User: The target is a STAS domain-containing protein from a Gammaproteobacteria bacterium: MSGIDDADCISAMNSQLSEGAVTRAEIVRTGEARYQVSGDLVFATVPALLQKAAPLLAQSRVVTLDLAAVGHCDSAGLALLLEWVATGASVGQRISFLNIPEALVGIARLSNAESLLPTA

The starting binder is a nanobody, numbered sequentially rather than by an antibody scheme: QVQLVETGGGLVQAGGSLRLSCAASGNIFSIDIMGWFRQAPGKQRELVAAITSGGITIYADSVKGRFTISRDNTKGSVYLQMNSLKPEDTAVYYCAAFEISRTGTLSAYWGRGTQVTVSS

In silico complex, binder last:
């Protein structure tokens, strides 16, 4: 009784896709245990990227993911990074990131500055 | 360094509720994201819920509407209210904290985990 079937997961995610133009998320190997992630990391693109990346990332105990070519992000992009870290932790794999996009840093640190400075 | 201590796990009947708590200590002001992950036997560790320092929340689809994450930034505490529990929610639940460096890297800190068992 192992986990969720890949086909079932993809089916459910496709029924949740929103309409709109987004850049497909991609992952390619760029070196020994190094991969580049590109495209948008949003709700519509993240589930497919997770499935595509799983067999690639399983090849090493230490993996570096370069995010410099990532475009638009929403909170699904942040969830993706957290899921990758969690997957590695469960099997003793170390997942490292380079060049986390400022959009994701902004989501992680979306400031309460507006609540500290009353607006007129 | 950040240390995380979970409390609140246990045995509960289906349909019941539990509240998990996690206390962070150490360099807690650098933490950008706190969250809860779970791992059932034979499965990968998965994100359940996360909350950023600015209050943005992320939930796994399987728990939306049933679980609520909250955070007390002044105490370095994070909480997970789990309602309408199902046998499928049975897992070890881990508290986690994440720091994003100025160079765009992610550091993860993990608690020891607390068992949640939901009987049918």
């Amino acid at each position: 009784m192992s986990g969720i079937d890949d086909a079932d997961c993809i089916s459910a995610m496709n029924s949740q896709l929103s309409e709109g133009a987004v850049t497909r998320a991609e992952i390619v190997r760029t070196g020994e245990a190094r991969y580049q992630v590109s495209g948008d990391l949003v709700f519509a693109t993240v589930p497919a990227l997770l499935q595509k990346a799983a067999p690639l990332l399983a090849q090493s105990r230490v993996v570096t993911l370069d995010l410099a070519a990532v475009g638009h992000c929403d909170s699904a992009g942040l969830a993706l990074l957290l899921e990758w870290v969690a997957t590695g932790a469960s099997v003793g794999q170390r997942i490292s990131f380079l060049n986390i996009p400022e959009a994701l840093v902004g989501i992680a640190r979306l400031s309460n500055a507006e609540s500290l400075l009353p607006t007129a | 360094q950040v240390q995380l201590v979970e409390t609140g796990g246990g045995l509960v009947q289906a349909g019941g509720s539990l509240r998990l708590s996690c206390a962070a200590s150490g360099n807690i002001f650098s933490i950008d994201i706190m969250g809860w992950f779970r791992q059932a036997p034979g499965k990968q560790r998965e994100l359940v819920a996360a909350i950023t320092s600015g209050g943005i929340t992320i939930y796994a689809d399987s728990v939306k509407g049933r679980f609520t994450i909250s955070r007390d930034n002044t105490k370095g505490s994070v909480y997970l209210q789990m309602n309408s529990l199902k046998p499928e929610d049975t897992a070890v639940y881990y508290c986690a904290a994440f720091e994003i460096s100025r160079t765009g890297t992610l550091s993860a800190y993990w608690g020891r985990g607390t068992q949640v068992t939901v009987s049918s």

Where do they meet?

Advisor: Mainly along the target's helices. The nanobody's Ile33, Phe37 and Phe98 gather around target Leu82, while its CDR2 lies against Ser75, Ala79 and the stretch from Ile107 to Leu110. Its CDR3 reaches target Phe97, Ile100 and Val105, and its Asp32 pairs with target Arg109. These structures and all the binding effects are computed, not measured, however believable they seem. Each mutant is compared with the reference, meaning the best design so far.

User: What does Thr105Gly do in CDR3?

Advisor: The predicted effect is neutral, so the reference stays. Threonine only grazes target Phe97, Leu98 and Ile100, and glycine remains marginally in touch with Phe97 and Ile100. The side chain apparently contributes little.

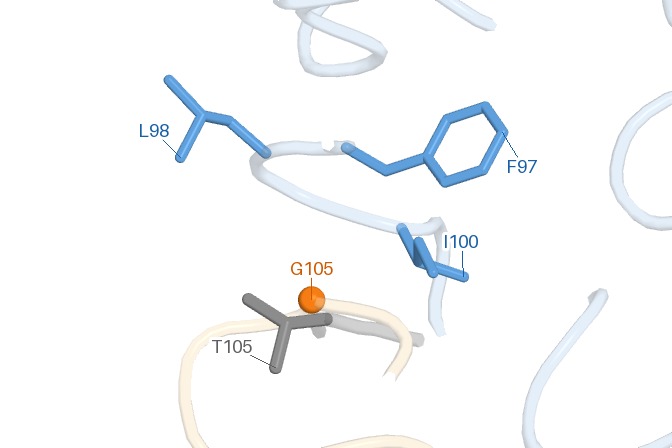
Thr105Gly beside target Phe97, Leu98 and Ile100, with the old side chain in gray, the new in orange and the target in blue. Only one of the repeated predictions is pictured each time, with dashes for its possible hydrogen bonds; the discussion ignores those that don't recur across predictions.

User: And Thr52Ile in CDR2?

Advisor: It ranks far lower. Threonine rests against target Ala108, whereas the mutant has no reliably predicted placement. Isoleucine adds bulk and removes a hydroxyl, and either could matter so close to the target.

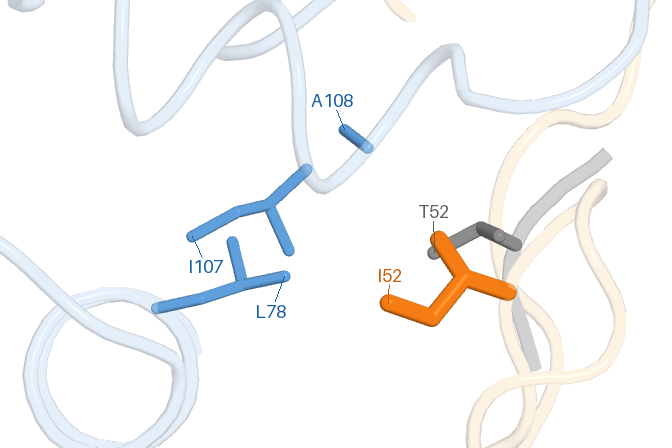
Thr52Ile near target Leu78, Ile107 and Ala108.

User: How does Leu106Trp fare in CDR3?

Advisor: It is a much poorer predicted binder. Leucine sits against target Phe97, but with tryptophan the complex becomes uncertain. The large, rigid indole may not fit the space that leucine fills.

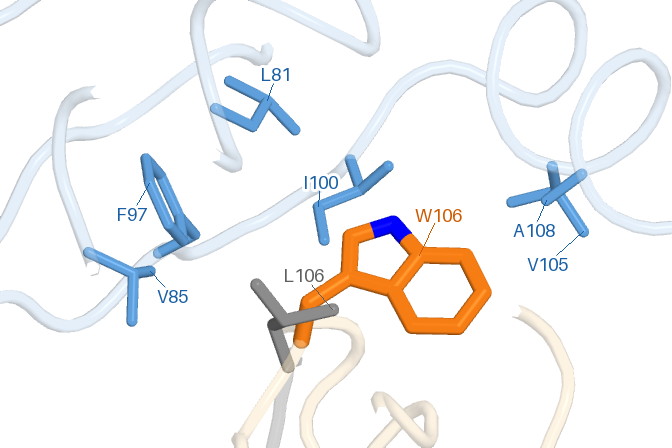
Leu106Trp overlaid on the reference pose, among target Val85, Phe97 and Ile100.

User: What about Asp32Tyr in CDR1?

Advisor: It is predicted to weaken binding greatly. Aspartate forms a salt bridge with target Arg109, which neutral tyrosine cannot do. No dependable pose emerges, so blaming the lost charge is an inference, and size could also contribute.

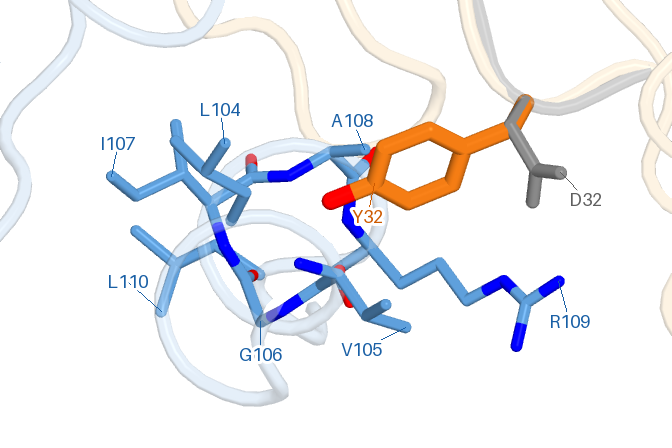
Asp32Tyr overlaid on the reference pose, near target Ala108 and Arg109.

User: What happens with Ile100Phe in the nanobody's CDR3?

Advisor: The mutant is far inferior by the score. Isoleucine contacts target Val105 and hydrogen-bonds through its backbone to target Arg109. Phenylalanine leaves the binding mode unresolved, perhaps because a ring cannot fit while the backbone stays in bonding position.

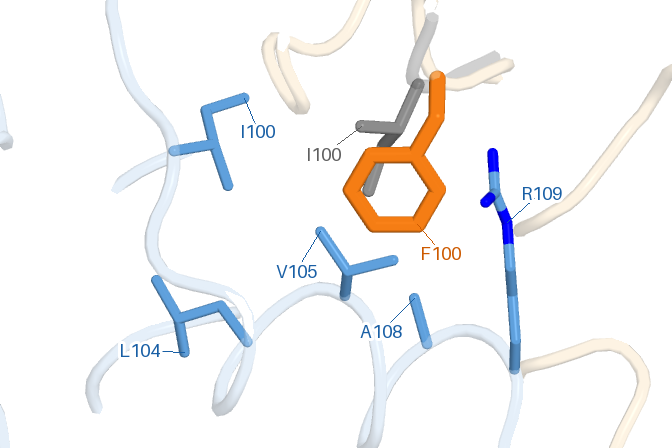
Ile100Phe overlaid on the reference pose, near target Val105, Ala108 and Arg109.

User: And Ala50Val in CDR2?

Advisor: It ranks higher and becomes the reference. Alanine hardly reaches target Leu82, while valine makes proper contact with it. The added methyl groups probably fill spare room beside this leucine, burying more hydrophobic surface.

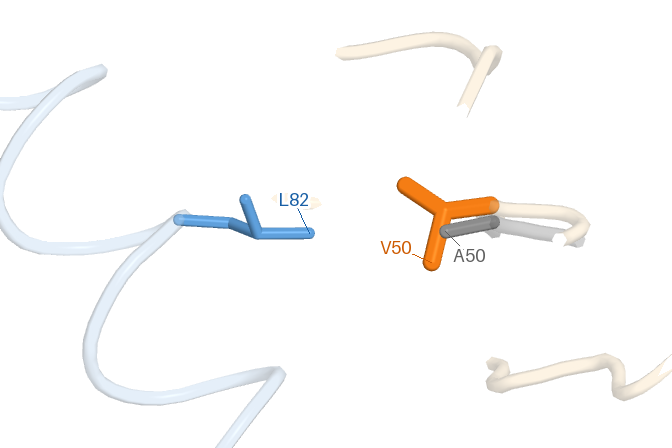
Ala50Val next to target Leu82.

User: What do Ser101Ile, Leu106Phe and Ala108Phe do together in CDR3?

Advisor: The predicted effect is strongly negative. In the reference, the nanobody's Ser101 brushes target Arg109, its Leu106 meets target Phe97, and its Ala108 just reaches target Val85. With all three enlarged, the nanobody has no trustworthy placement. Crowding is plausible, but this mutant cannot show which substitution is responsible.

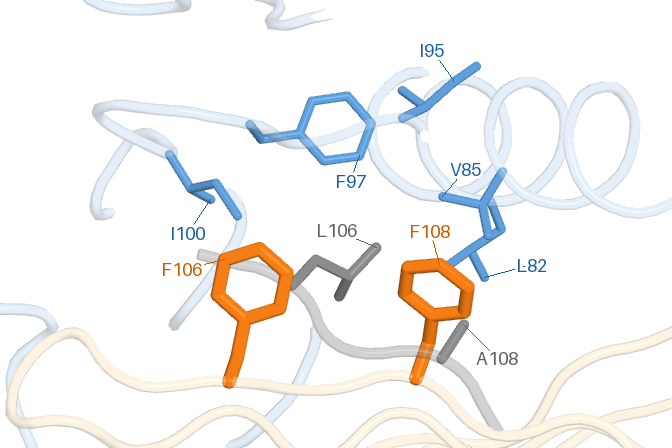
Leu106Phe and Ala108Phe overlaid on the reference pose, near target Leu82, Val85 and Phe97.

User: How about Ser53Ile and Ile56Leu in CDR2, with Thr103Ser in CDR3?

Advisor: This is a better predicted binder, and all three are carried forward. Ser53 only skims target Ala108 and Arg109, whereas isoleucine lies against Arg109, whose long side chain offers nonpolar surface as well as charge. Position 56 loosens, going from solid contact with target Ile107 to glancing contact with it and Ser75. Ser103 grazes target Asn99, where threonine has no steady partner.

Elsewhere, the nanobody's Thr52 gains a hydrogen bond to the backbone of target Ala108, and its Gln44 meets target Thr87. Ile53 is a tempting explanation, but none of the substitutions is tested alone.

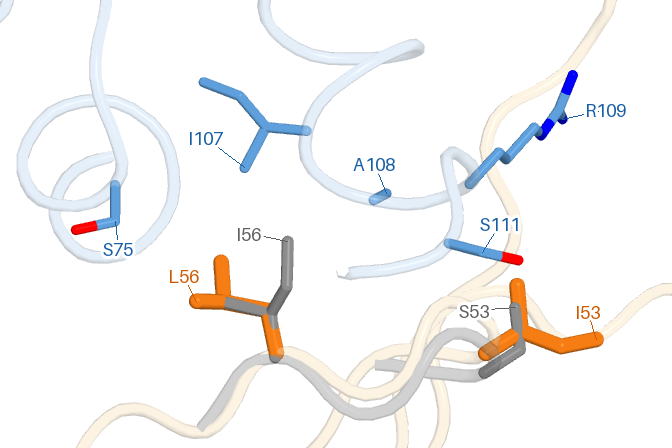
Ile56Leu and Ser53Ile near target Ser75, Ile107, Ala108 and Arg109.

User: What does Leu106Phe do by itself?

Advisor: It ranks far lower. Leucine's contact with target Phe97 gives way to an uncertain complex, as with tryptophan. Pairing aromatic rings can be favorable, but this spot seems shaped for a smaller, more flexible side chain. This substitution could be enough to explain the earlier triple mutant containing it.

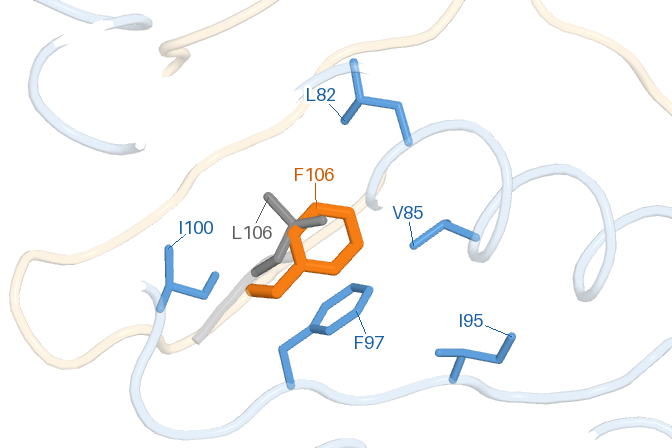
Leu106Phe overlaid on the reference pose, near target Val85, Ile95 and Phe97.

User: And Gly104Val in CDR3?

Advisor: It is predicted to weaken binding substantially. Glycine makes backbone-to-backbone hydrogen bonds with target Asn99 and Ile100. In the mutant these disappear and the nanobody shifts, putting valine against target Leu50. The nanobody's Leu106 also loses target Phe97, and its Gln39 loses target Ser90. Valine branches right beside the backbone, which may hinder the conformation needed for those bonds.

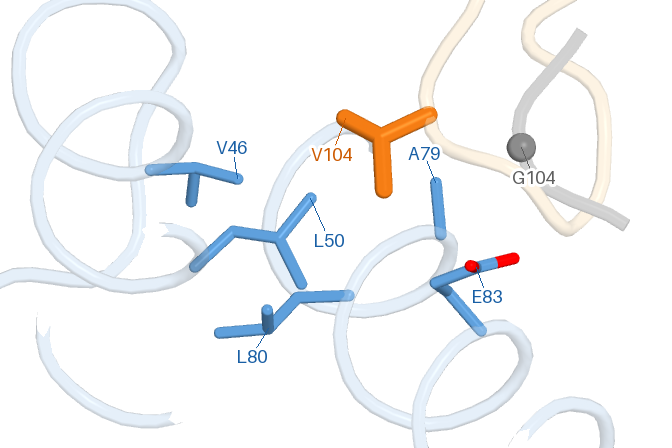
Gly104Val with the earlier binder overlaid on the mutant's pose, near target Val46, Leu50 and Leu80.

User: What about combining Asp32Ser, Thr52Ser and Gly104Asn?

Advisor: That mutant is much inferior by the score. Ser32 contacts target Ala108 but lacks the salt bridge to Arg109. Ser52 still touches target Ala108, without threonine's hydrogen bond. Asn104 lies against target Asn99 and Ile100 and bonds to the latter's backbone, but glycine's backbone pairing is gone, as is the nanobody's Gln39 contact with target Ser90. Several polar links change at once, so their costs cannot be separated.

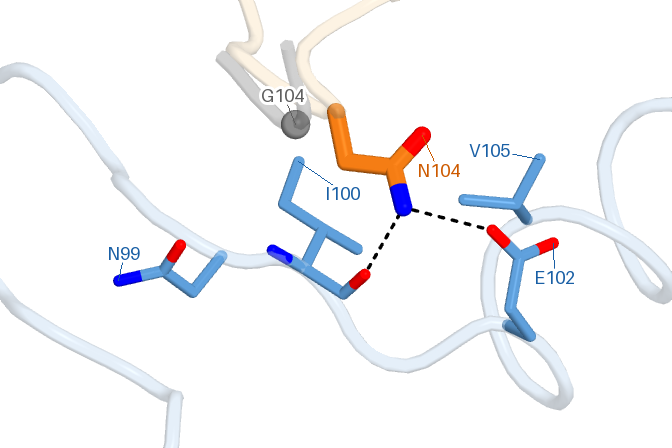
Gly104Asn near target Asn99, Ile100 and Glu102.

User: How does the nanobody's Ile100His fare?

Advisor: It is a far poorer predicted binder. In this reference, isoleucine nestles against the target's own Ile100 and Val105, with its backbone bonded to target Arg109. Histidine yields no convincing pose. Like phenylalanine, it puts a flat ring where an aliphatic shape seems to fit, and it adds polarity among hydrophobic neighbors.

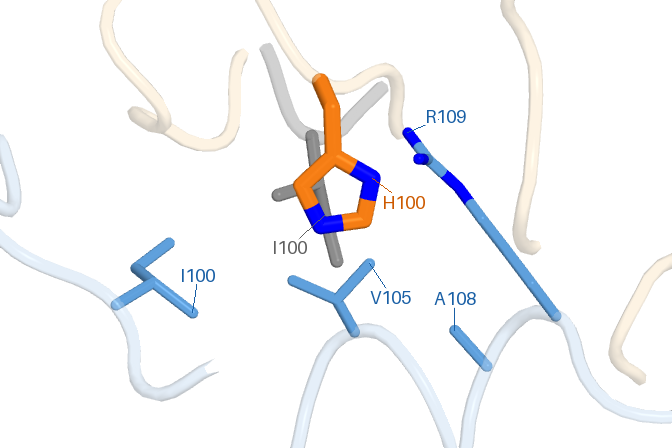
Ile100His overlaid on the reference pose, near target Ile100, Val105 and Arg109.

User: What does Gly104Arg do?

Advisor: The predicted effect is positive, and this mutant becomes the reference. Arginine keeps glycine's backbone hydrogen bonds to target Asn99 and Ile100 and adds side-chain contact with both. Unlike valine, it is unbranched near the backbone, which probably lets it cover more surface without disturbing the pairing. No salt bridge is predicted for it, so packing is the better-supported explanation.

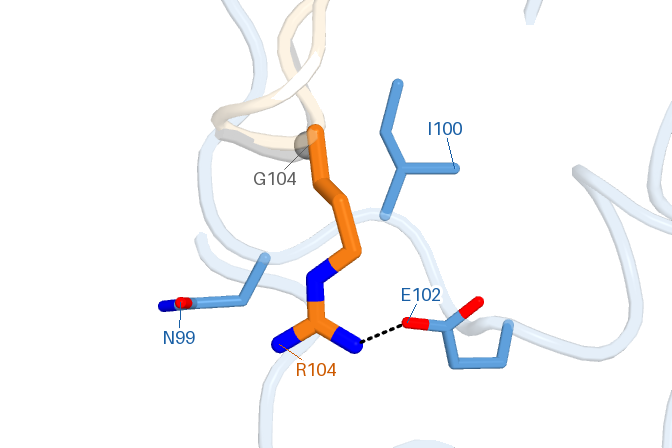
Gly104Arg near target Asn99, Ile100 and Glu102.

User: And Leu106Tyr?

Advisor: It ranks much lower. Leucine again lies against target Phe97, and tyrosine leaves the nanobody without a dependable placement. Tryptophan, phenylalanine and tyrosine all behave alike here, which points to ring size or shape more than to tyrosine's hydroxyl.

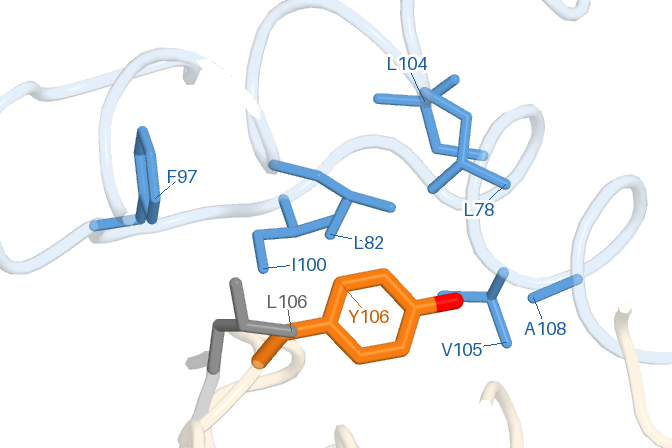
Leu106Tyr overlaid on the reference pose, among target Leu82, Phe97 and Ile100.

User: What happens with Ile33Leu in CDR1, plus Ile100Tyr and Arg104Lys?

Advisor: Together they are predicted to weaken binding sharply. In the reference, Ile33 contacts target Leu78, Leu82 and Ala108, the nanobody's Ile100 engages target Val105 and Arg109, and Arg104 pairs with target Asn99 and Ile100. The mutant's pose is too uncertain to say what survives. Tyrosine is the natural suspect, given the other rings at position 100, but the two conservative substitutions are not cleared.

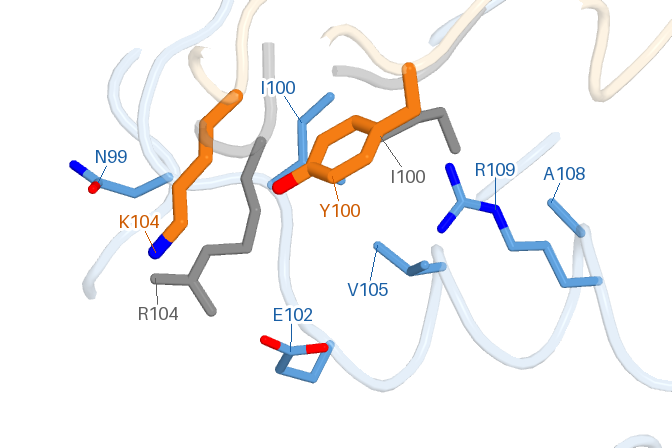
Ile100Tyr and Arg104Lys overlaid on the reference pose, near target Asn99, Ile100, Val105 and Arg109.

User: How about Leu56Glu?

Advisor: It is about level by the score, so Leu56 stays. Leucine only grazes target Ser75 and Ile107, and glutamate does the same while also brushing Leu110 and Asn112. Such a peripheral position can probably leave a charge exposed to water. The nanobody's Thr52 loses its hydrogen bond to target Ala108, which suggests that bond is not essential.

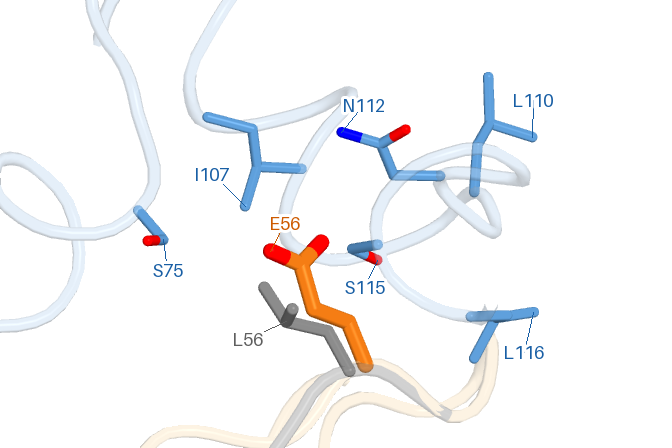
Leu56Glu near target Ser75, Ile107, Leu110 and Asn112.

User: What does Asp32Ile do?

Advisor: The predicted effect is strongly negative. Isoleucine settles against target Ala108, but the salt bridge to Arg109 is lost, along with the backbone hydrogen bond from the nanobody's Ile100 to that arginine. Aspartate may therefore help hold Arg109 in place for CDR3, a job that hydrophobic contact does not replace.

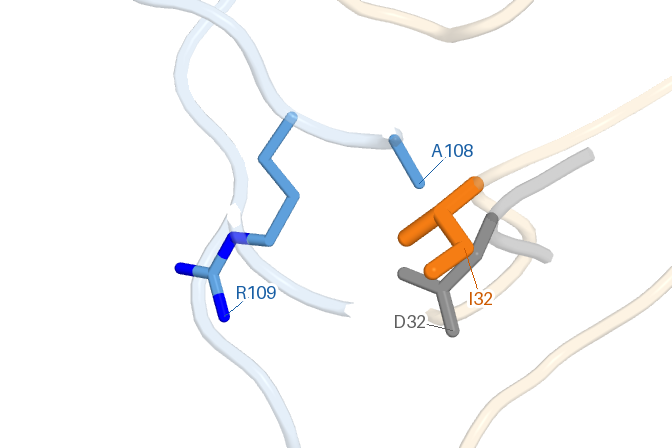
Asp32Ile beside target Ala108 and Arg109.

User: And Asp32Gly?

Advisor: It is a much poorer predicted binder. Glycine gives up the salt bridge and scarcely reaches target Ala108. The CDR2 contacts also rearrange: Thr52 loses its contact and hydrogen bond with target Ala108 and meets Ile107, Ile53 trades target Arg109 for Leu110, and Ile58 gains target Leu78. Since large and tiny replacements alike do badly at position 32, the missing negative charge is the likeliest common cause.

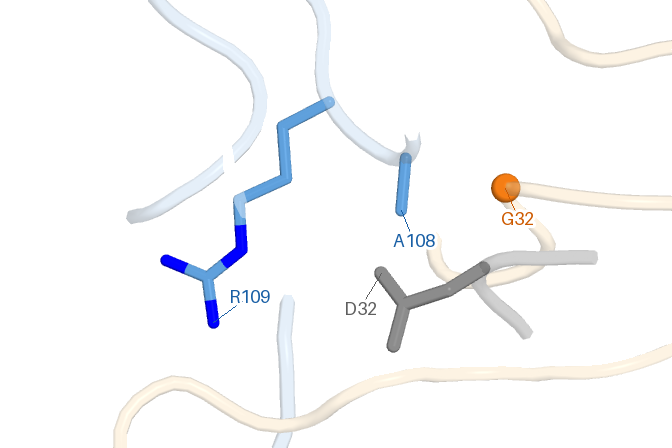
Asp32Gly beside target Ala108 and Arg109.

User: Which design is best overall?

Advisor: The one carrying Ala50Val, Ser53Ile, Ile56Leu, Thr103Ser and Gly104Arg. It ranks far higher than the start, and its interface is predicted with confidence: QVQLVETGGGLVQAGGSLRLSCAASGNIFSIDIMGWFRQAPGKQRELVAVITIGGLTIYADSVKGRFTISRDNTKGSVYLQMNSLKPEDTAVYYCAAFEISRSRTLSAYWGRGTQVTVSS

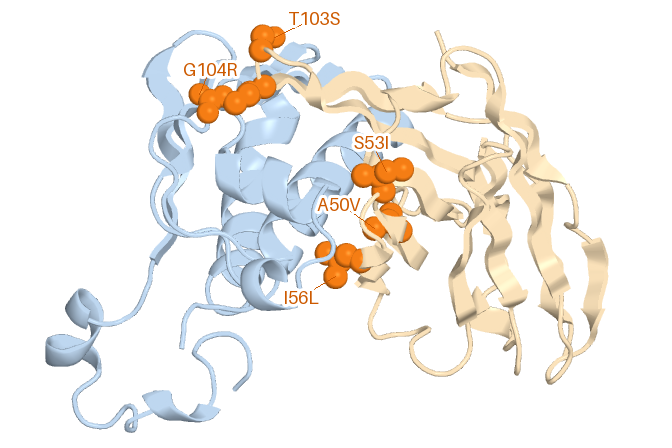
The final complex, with the target in pale blue, the nanobody in pale orange and the side chains that differ from the start as orange spheres.

User: So what does this target want from a binder?

Advisor: The predictions favor close hydrophobic cover for target Leu82, supplied by the nanobody's Ile33, Phe37, Val50 and Phe98, with valine preferred to alanine at 50. Framework residues extend the interface, with Leu47 on target Glu83 and Trp110 on target Val85, Ala86 and Ala89, though their importance is untested.

At target Arg109, they favor a salt bridge from Asp32 and a backbone hydrogen bond from the nanobody's Ile100. Ile53 adds contact there, although its own contribution is not isolated, and the compact Thr52 suits neighboring target Ala108. In CDR3, they favor aliphatic side chains, with Ile100 against target Val105 and Leu106 against target Phe97. Position 104 should preserve backbone pairing with target Asn99 and Ile100, and arginine does so while adding contact.

Nanobody positions 56 and 105 look tolerant of the changes tried. The predictions argue against removing the charge at 32, placing rings at 100 or 106, and using isoleucine at 52 or valine at 104.